# An antibody Fv against a response regulatory domain

An alanine stands out in this site on a response regulatory domain-containing protein from Oxalobacteraceae. It begins a run of alanines and glycines, flanked by charged residues, where the target offers mostly backbone and methyl groups.

Target: MAESTQILLVEPEPMLRRTVAMTARSLGLSQVHEAASIEAARRMLRARAFHGAVIAVDCVGRGGERRYDLSLVDELRAGGAANGTIPIAIMAEQATAELLHELRDRRISRVILKPFRAKVLLETIEQFGAAGKPRPGLPQRPA

Starting Fv: VH: QVQLVQSGAEVKKPGASVKVSCKAFGYNFLRSAIHWVRQAPGQGLEWVGWIFPGSGDTNYAQKFQGRVTMTRDTSISTAYMELSRLRSDDTAVYYCARTSPSTGVMSIWGQGTMVTVSS VL: DIQMTQSPSSVSASVGDRVTIACRASESISSKLNWYQQRPGKAPQLLIYAASTLQSGVPSRFSGSGSGTDFTLTINSLQPEDFATYYCQQQYSYTRTFGGGTKLEIK

Computed backbone of the complex, before any changes:
Amino acid sequence: MAESTQILLVEPEPMLRRTVAMTARSLGLSQVHEAASIEAARRMLRARAFHGAVIAVDCVGRGGERRYDLSLVDELRAGGAANGTIPIAIMAEQATAELLHELRDRRISRVILKPFRAKVLLETIEQFGAAGKPRPGLPQRPA
Amino acid sequence: QVQLVQSGAEVKKPGASVKVSCKAFGYNFLRSAIHWVRQAPGQGLEWVGWIFPGSGDTNYAQKFQGRVTMTRDTSISTAYMELSRLRSDDTAVYYCARTSPSTGVMSIWGQGTMVTVSS
Amino acid sequence: DIQMTQSPSSVSASVGDRVTIACRASESISSKLNWYQQRPGKAPQLLIYAASTLQSGVPSRFSGSGSGTDFTLTINSLQPEDFATYYCQQQYSYTRTFGGGTKLEIK
Repeated sequence: MAESTQILLVEPEPMLRRTVAMTARSLGLSQVHEAASIEAARRMLRARAFHGAVIAVDCVGRGGERRYDLSLVDELRAGGAANGTIPIAIMAEQATAELLHELRDRRISRVILKPFRAKVLLETIEQFGAAGKPRPGLPQRPA
Repeated sequence: QVQLVQSGAEVKKPGASVKVSCKAFGYNFLRSAIHWVRQAPGQGLEWVGWIFPGSGDTNYAQKFQGRVTMTRDTSISTAYMELSRLRSDDTAVYYCARTSPSTGVMSIWGQGTMVTVSS
Repeated sequence: DIQMTQSPSSVSASVGDRVTIACRASESISSKLNWYQQRPGKAPQLLIYAASTLQSGVPSRFSGSGSGTDFTLTINSLQPEDFATYYCQQQYSYTRTFGGGTKLEIK
């Protein structure tokens, strides 16, 4: 009996988090674990293995400026436990040159722009399942 | 070039605390975890815990929970391990080790700091 | 915590011999196992990670194998510099654990 794909979703904004989670669940192929904060995500990552993660990275700097918080991505990779090699998609409001530069050596599978398109999210979730278990005819694709 | 340099040996009495430092050189301190591993004389390696300097997040072995605190000062690329309520079986060499960012493996080690706890 | 058991605790061998060291985990750790060498008076050094991948600069006479709960470090054609203590360490859990070590003595 195959277990459904286990997805970690990290998104602080409640309405968007619910909408992303509902979309990801819509085909009945994944179980989505929602985290409203980086601290909650850490506890979940320590407690179980996932097939992939969708992580929102937008934050506001001290001066009110747009920033990206990649610390959870870096911690997950550098910490190197069972979840250390899972595919990660990030969510961001913009794919700025700064963000894309920051992502080059962090092994990110996909950048999902907000507002997200359901097709992009579902393709990303499908790739998480394929990375954990090869599926016939569906090779892993970069974003 | 990638290097970890630890503070010098310490002699402490039971009940005291010790704080060992680990200064990092030659890499981005914020992108790698720092682990602490100890070794009592003639004994094997024992994992104490780790800190991720980029966020300050920590994870400790259950045996040390409540007695160990790991911190860092990002302005000087230095990690710290403080162990409180020392007892004689805490006598050991304490190592810090940096992980490779892509693998999470403890690939670069400091020289070790001898901590002796005796009455 | 995941317990790691090494055997033997010590072994004596001659230069040129083949030595095998075993490591067993109390539960499956997939291939998340590392091997370290520690020479007397020195910090440990990484030899092998992910059960079988040699760290850069490690001589090819070292090899690792296994997955799940049973793992092996093999040293082919022992050299004088290989006398040391060898530790396995699991990287499956955030709470790392080491094996008890195997002391390799060269005759």

That alanine is the target's A78. Numbering is sequential along each chain and follows no antibody scheme. All structures and outcomes here come from computation, not from measurement. Each trial is compared with the parent, the best design up to that point.

## The light-chain loops and heavy-chain CDR-H1

Trial 1 makes the light-chain change Y94->E in CDR-L3, where the tyrosine lies against the target's R46 and A81. Predicted binding is weaker, and the variant cannot be placed reliably. Glutamate could in principle pair with R46, but that prospect apparently does not make up for the ring's broad surface.

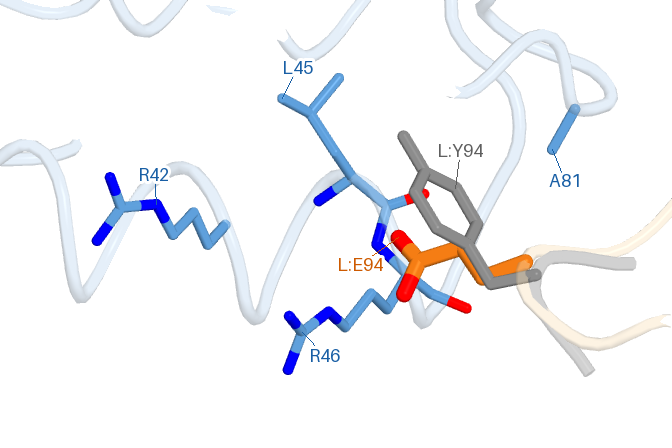
Light-chain Y94->E is overlaid on the parent's pose near the target's R46 and A81, with the old side chain gray, the new one orange and target residues blue. Throughout, dashed lines are the polar contacts of just the one model drawn; only those that persist from model to model count as bonds in the text.

Trial 2 combines heavy-chain A33->S + light-chain Q91->N. The alanine grazes the target's A78, while the glutamine rests on G80 and hydrogen-bonds to its backbone. The pair is predicted to destabilize the complex, and no dependable structure emerges. The shorter amide may fall short of the backbone, though either change could be responsible.

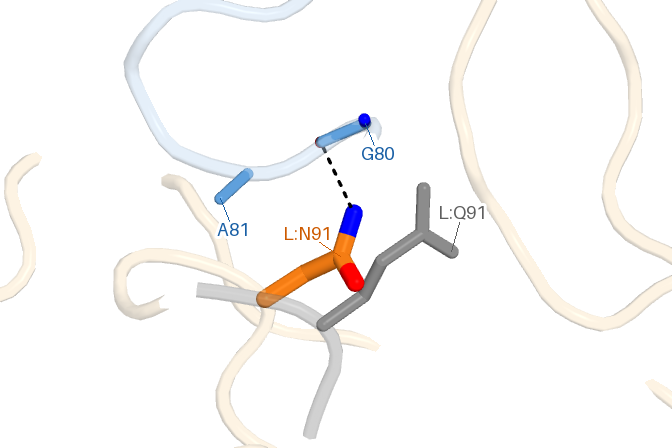
Light-chain Q91->N is shown beside the target's G80 and A81.

In trial 3, heavy-chain R31->K alters a CDR-H1 arginine that forms salt bridges with the target's D74 and D105 and lies against the like-charged R106. The change is predicted to be damaging, and the binding geometry becomes uncertain. Since lysine keeps the charge, arginine's reach and its flat, hydrogen-bonding guanidinium group probably matter.

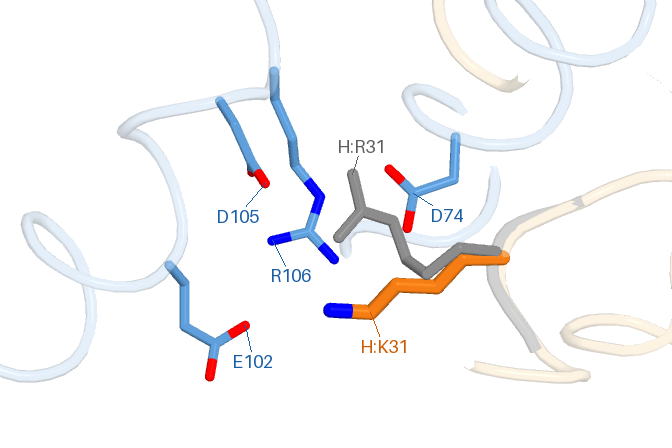
Heavy-chain R31->K is overlaid on the parent's pose among the target's D74, D105 and R106.

Trial 4 introduces light-chain K32->N in CDR-L1, where the lysine only brushes the target's A81, A82 and T85. The modelled interface improves greatly, and this variant becomes the parent. Asparagine settles against A82, and light-chain Q91 moves from the target's G80 to A81. Heavy-chain A33 now meets the target's A78, and heavy-chain S102 gains a backbone hydrogen bond to its R107. Removing a long, charged side chain from beside the alanines plausibly lets both chains seat more closely.

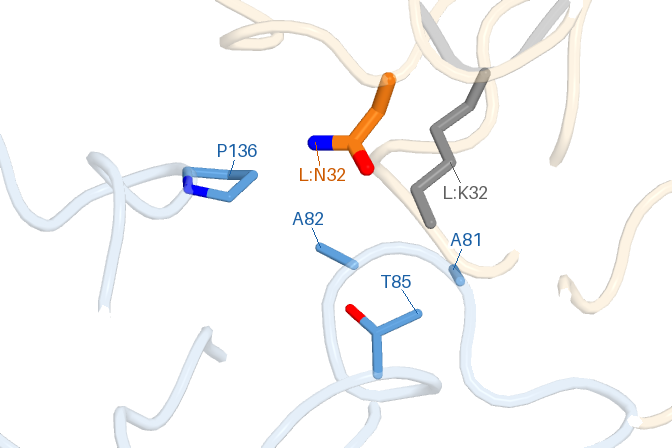
Light-chain K32->N appears with the target's A81, A82 and T85.

## The charged patch and the glycine-rich stretch

Trial 5 tests heavy-chain A33->Y + D57->R. The alanine sits against the target's A78. The aspartate, in CDR-H2, forms salt bridges with the target's R42 and R46 but also lies near the acidic E75. Predicted binding is much weaker, with no trustworthy arrangement to inspect. Tyrosine may crowd A78, the new arginine may be repelled by the target's arginines, or both.

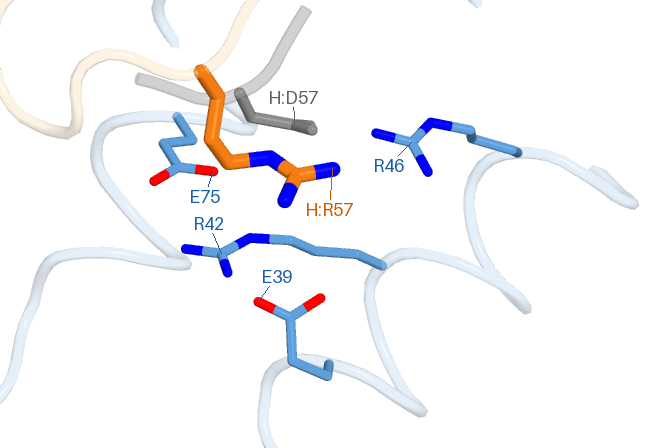
Heavy-chain D57->R is drawn with the target's R42, R46 and E75.

Trial 6 makes light-chain Q91->N alone. In this parent the glutamine touches the target's A81 and shares a backbone-to-backbone hydrogen bond with A82. The change is predicted to be severely damaging, and the variant's placement is unresolved. Asparagine keeps the amide but is one methylene shorter, so side-chain length seems important here.

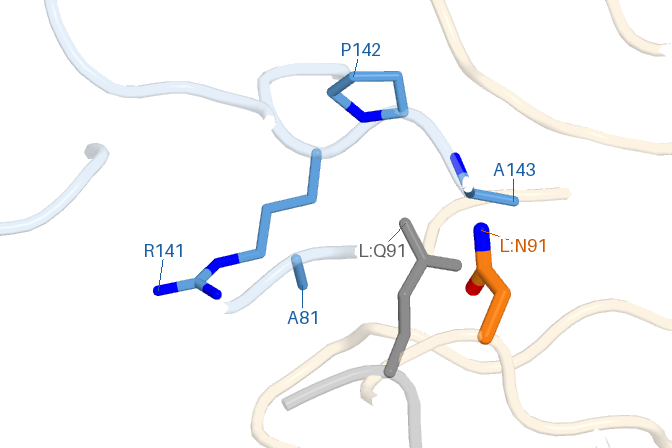
Light-chain Q91->N is shown with the target's A81 and R141 to A143.

Trial 7 pairs heavy-chain D57->Y + light-chain Y94->N. The aspartate bridges the target's R42 and R46, and the tyrosine covers its L45, R46 and G80. The modelled interface deteriorates. Heavy-chain Y57 lies across R42, R46 and E75 and hydrogen-bonds to R46, but light-chain N94 scarcely reaches the target. The Fv shifts, losing hydrogen bonds from heavy-chain T58 and T99. A cost for removing the light-chain ring would agree with trial 1, but is not isolated here.

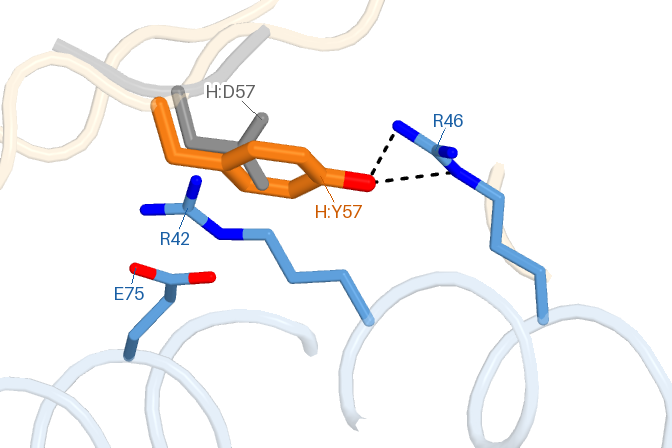
Heavy-chain D57->Y appears among the target's R42, R46 and E75.

Trial 8 brings together heavy-chain T99->Y + light-chain N32->I. The threonine, in CDR-H3, hydrogen-bonds to the backbone of the target's A78, and the asparagine rests on A82. The combination is predicted to destabilize the complex greatly and yields no reliable model. Tyrosine may be too large for such a close approach to the backbone, although isoleucine could share the blame.

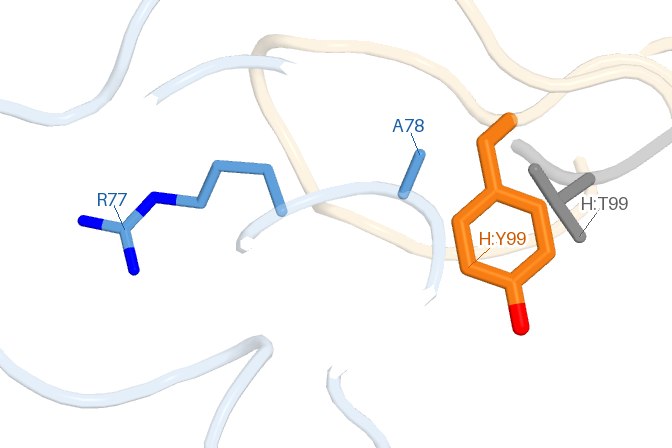
Heavy-chain T99->Y is drawn beside the target's R77 and A78.

Trial 9 makes light-chain S93->Y + R96->T. The serine skims the target's A81, while the arginine leans on A81 and hydrogen-bonds to the G79 backbone. Predicted binding is weaker. The tyrosine still only skims A81, threonine holds no lasting contact, and light-chain Q91 loses its backbone bond to the target's A82. Threonine is probably too short to do arginine's job, and the added ring offers little in return.

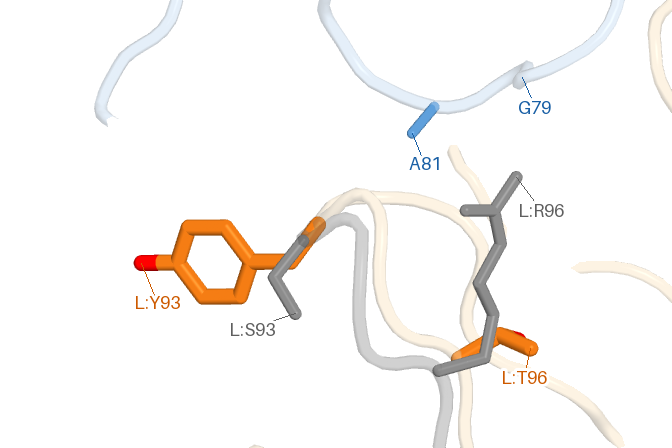
Light-chain S93->Y + R96->T is shown with the target's G79 and A81.

In trial 10, heavy-chain D57->T replaces the aspartate that pairs with the target's R42 and R46 next to E75. The change is predicted to be advantageous and is carried forward. Threonine hydrogen-bonds to both R42 and E75. A neutral hydroxyl can donate and accept hydrogen bonds, which suits a patch of mixed charge; these bonds and relief from repulsion by E75 seem to outweigh the lost salt bridges.

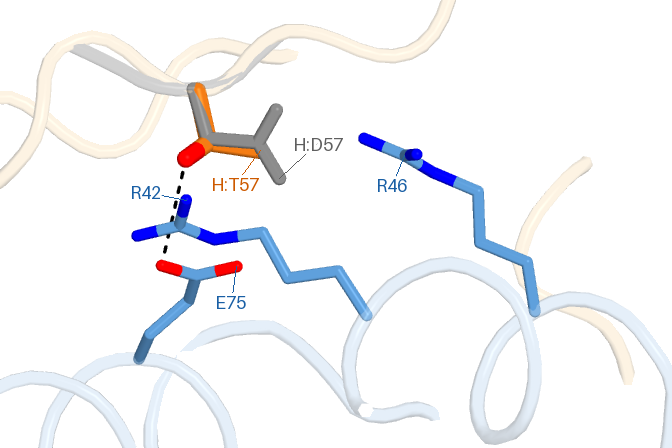
Heavy-chain D57->T appears with the target's R42, R46 and E75.

## The flanks of the site

Trial 11 tests heavy-chain N59->Q + light-chain N32->Y. The first asparagine hardly meets the target's R46, and the second sits on A82. The modelled interface deteriorates sharply. Glutamine does hydrogen-bond to R46, and tyrosine bonds to the backbone of the target's A82 and R135. However, heavy-chain R31 loses its salt bridge to the target's D105, and heavy-chain A33 leaves A78. The local gains may come at the expense of the overall fit.

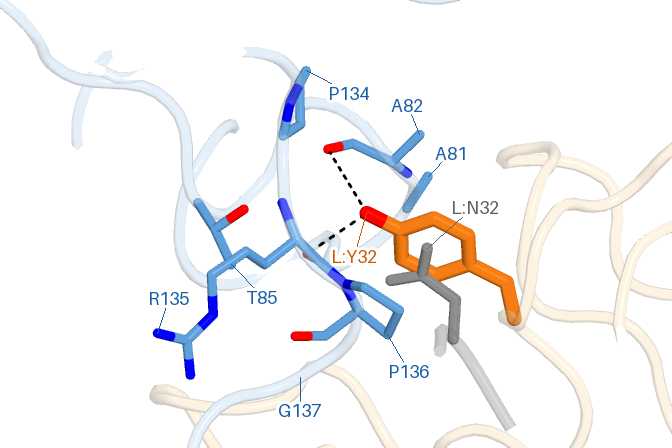
Light-chain N32->Y is drawn near the target's A82, R135 and P136.

Trial 12 combines heavy-chain T57->K + light-chain N32->M, replacing the hydroxyl bonded to the target's R42 and E75 and the amide against A82. Predicted binding is far weaker. Lysine finds the target's E39 but lies close to the positive R42, while methionine covers A81 and A82. The Fv moves, breaking the links from heavy-chain R31 and T99 to the target's D105 and A78, respectively. Charge repulsion and added length are both plausible causes.

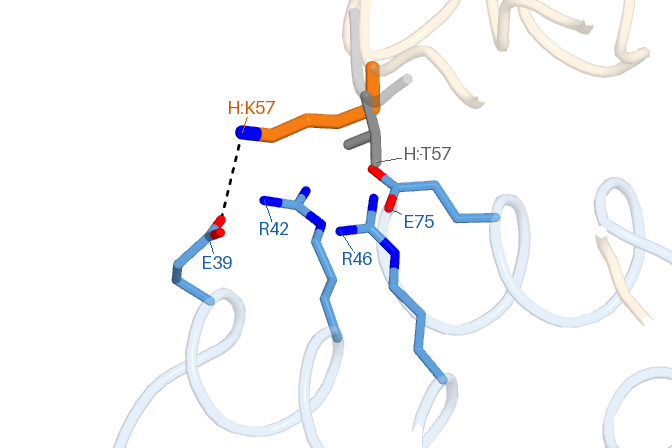
Heavy-chain T57->K is shown among the target's E39, R42, R46 and E75.

## The centre, around the target's A78 and G79

Trial 13 makes heavy-chain W50->R + P101->S. The tryptophan lies on the target's G79, and the proline lightly touches R77, A78 and R107. The pair is predicted to be highly damaging. Arginine hydrogen-bonds to the G79 backbone, but the Fv is displaced, and heavy-chain A33, F52 and T57 each lose some packing. The broad indole may be needed to cover the glycine, though serine's share is unknown.

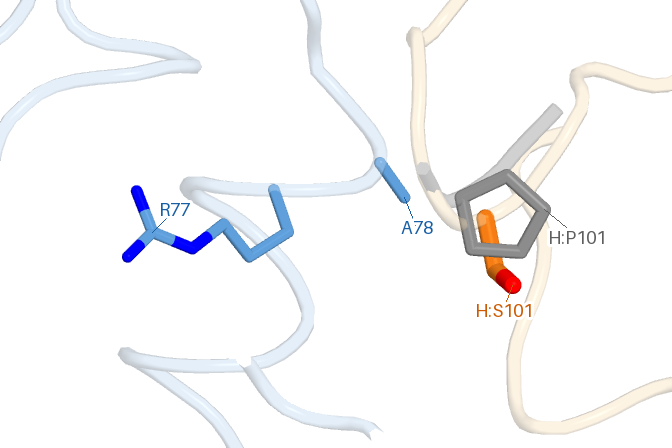
Heavy-chain P101->S appears beside the target's R77 and A78.

Trial 14 introduces heavy-chain P101->D + G104->I at CDR-H3 positions that only graze the target's R77 and A78. Together they are predicted to destabilize the complex severely. Aspartate finds no steady partner despite the nearby arginines. Isoleucine contacts the target's A78, G80 and A81, and the Fv shifts. An unpaired charge, or bulk in place of a flexible glycine, could disturb the loop.

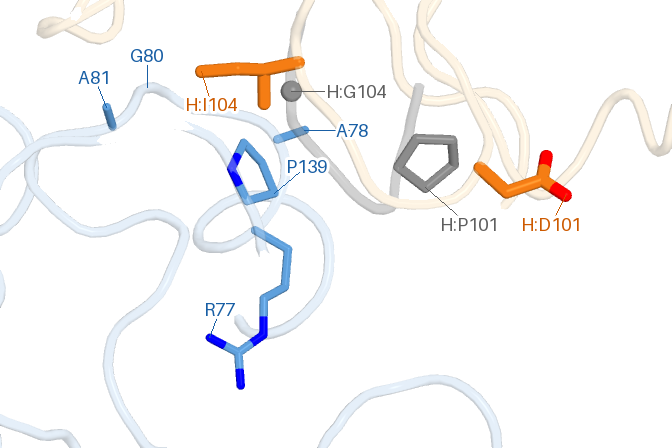
Heavy-chain P101->D + G104->I is drawn with the target's R77, A78, G80 and A81.

Trial 15 pairs heavy-chain T99->S + P101->I. The threonine bonds to the target's A78 backbone, and the proline makes only glancing contact nearby. Predicted binding is stronger, and both changes enter the parent. Serine keeps the hydrogen bond, while isoleucine lies across the target's D74, R77 and A78. Heavy-chain W50 gains a bond to the target's G79 backbone, although heavy-chain R31 loses some packing. Fuller coverage of the helix probably underlies the gain.

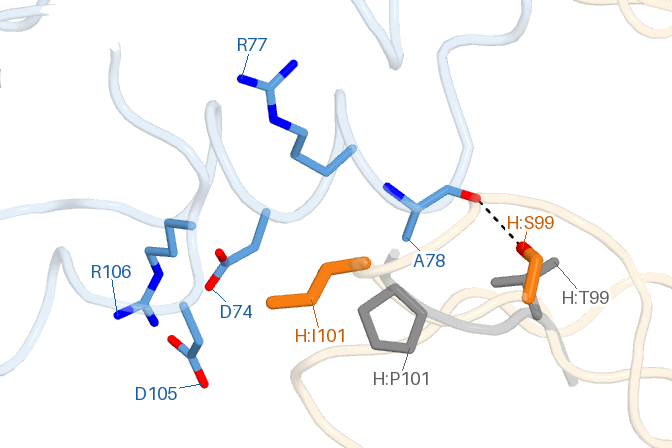
Heavy-chain T99->S + P101->I is shown with the target's D74, R77 and A78.

Trial 16 makes heavy-chain S99->T, restoring a methyl group beside the hydroxyl that bonds to the target's A78. The modelled interface deteriorates. That bond survives and heavy-chain R31 regains its packing, but heavy-chain I101 leaves the target's D74 and R77, and heavy-chain W50 loses its bond to G79. Serine therefore contributes in this setting, perhaps by leaving its neighbours room to settle.

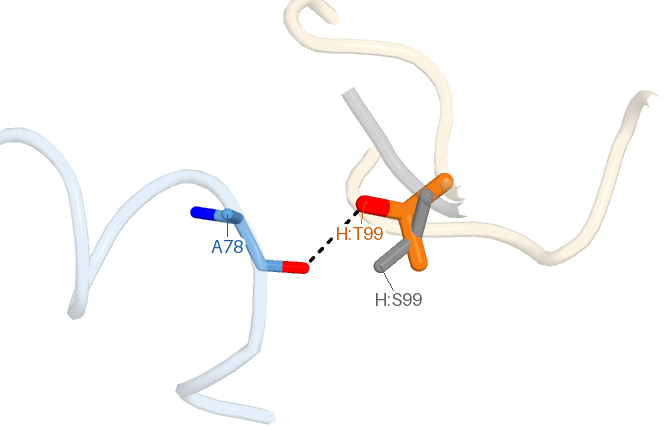
Heavy-chain S99->T appears next to the target's A78.

In trial 17, light-chain R96->P replaces the arginine that bonds to the target's G79 backbone and rests on A81. The change is predicted to be very damaging, and no credible binding geometry results. Proline cannot donate that hydrogen bond and may also distort CDR-L3.

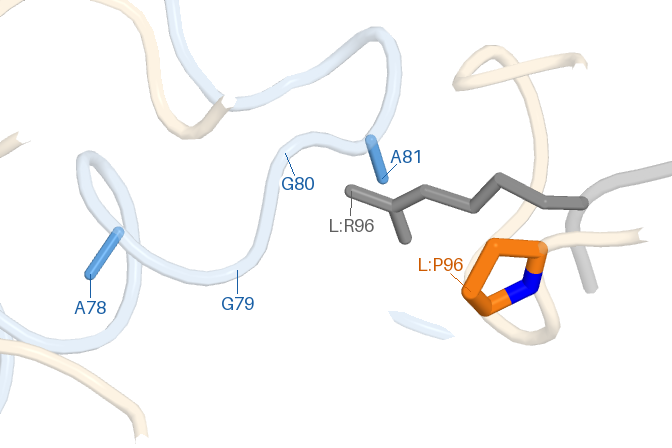
Light-chain R96->P is drawn with the target's A78 to A81.

## What the target wants from a binder

The best design overall is that of trial 15, with predicted binding far stronger than that of the starting Fv. It carries light-chain K32->N and heavy-chain D57->T + T99->S + P101->I.

Final Fv: VH: QVQLVQSGAEVKKPGASVKVSCKAFGYNFLRSAIHWVRQAPGQGLEWVGWIFPGSGTTNYAQKFQGRVTMTRDTSISTAYMELSRLRSDDTAVYYCARSSISTGVMSIWGQGTMVTVSS VL: DIQMTQSPSSVSASVGDRVTIACRASESISSNLNWYQQRPGKAPQLLIYAASTLQSGVPSRFSGSGSGTDFTLTINSLQPEDFATYYCQQQYSYTRTFGGGTKLEIK

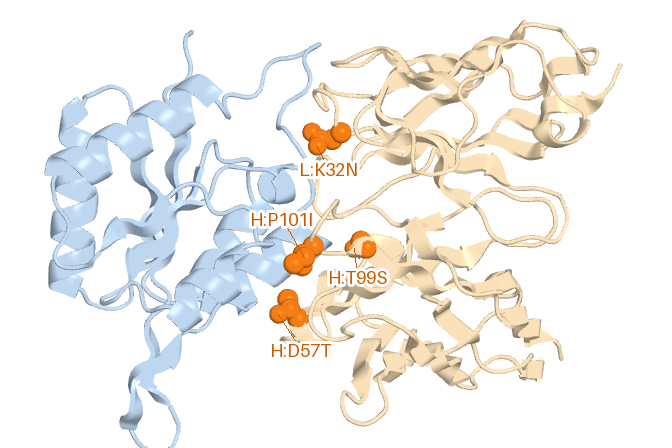
The whole final complex shows the target in pale blue and the binder in pale orange, with side chains that differ from the start as orange spheres.

The predictions favor a close fit to the target's A78 to A82, with hydrogen bonds to its backbone. On the heavy chain, that means a small hydroxyl at 99 together with a branched hydrophobic residue at 101, supported by a small A33 and the aromatic W50 and F52. On the light chain, it means a compact, neutral amide at 32, the longer glutamine at 91 and arginine at 96.

At the charged flanks, the models prefer arginine at heavy-chain 31 for the target's D74 and D105, a neutral hydroxyl at heavy-chain 57 between its R42 and E75, and an aromatic ring at light-chain 94 against its L45 and R46.

They disfavor charge at heavy-chain 57 and shorter side chains at light-chain 91, 94 and 96. Bulk at light-chain 32 or heavy-chain 33, 99 and 104 also looks unfavorable, though that evidence comes mostly from paired changes. New contacts are not expected to help when they unseat the rest of the interface.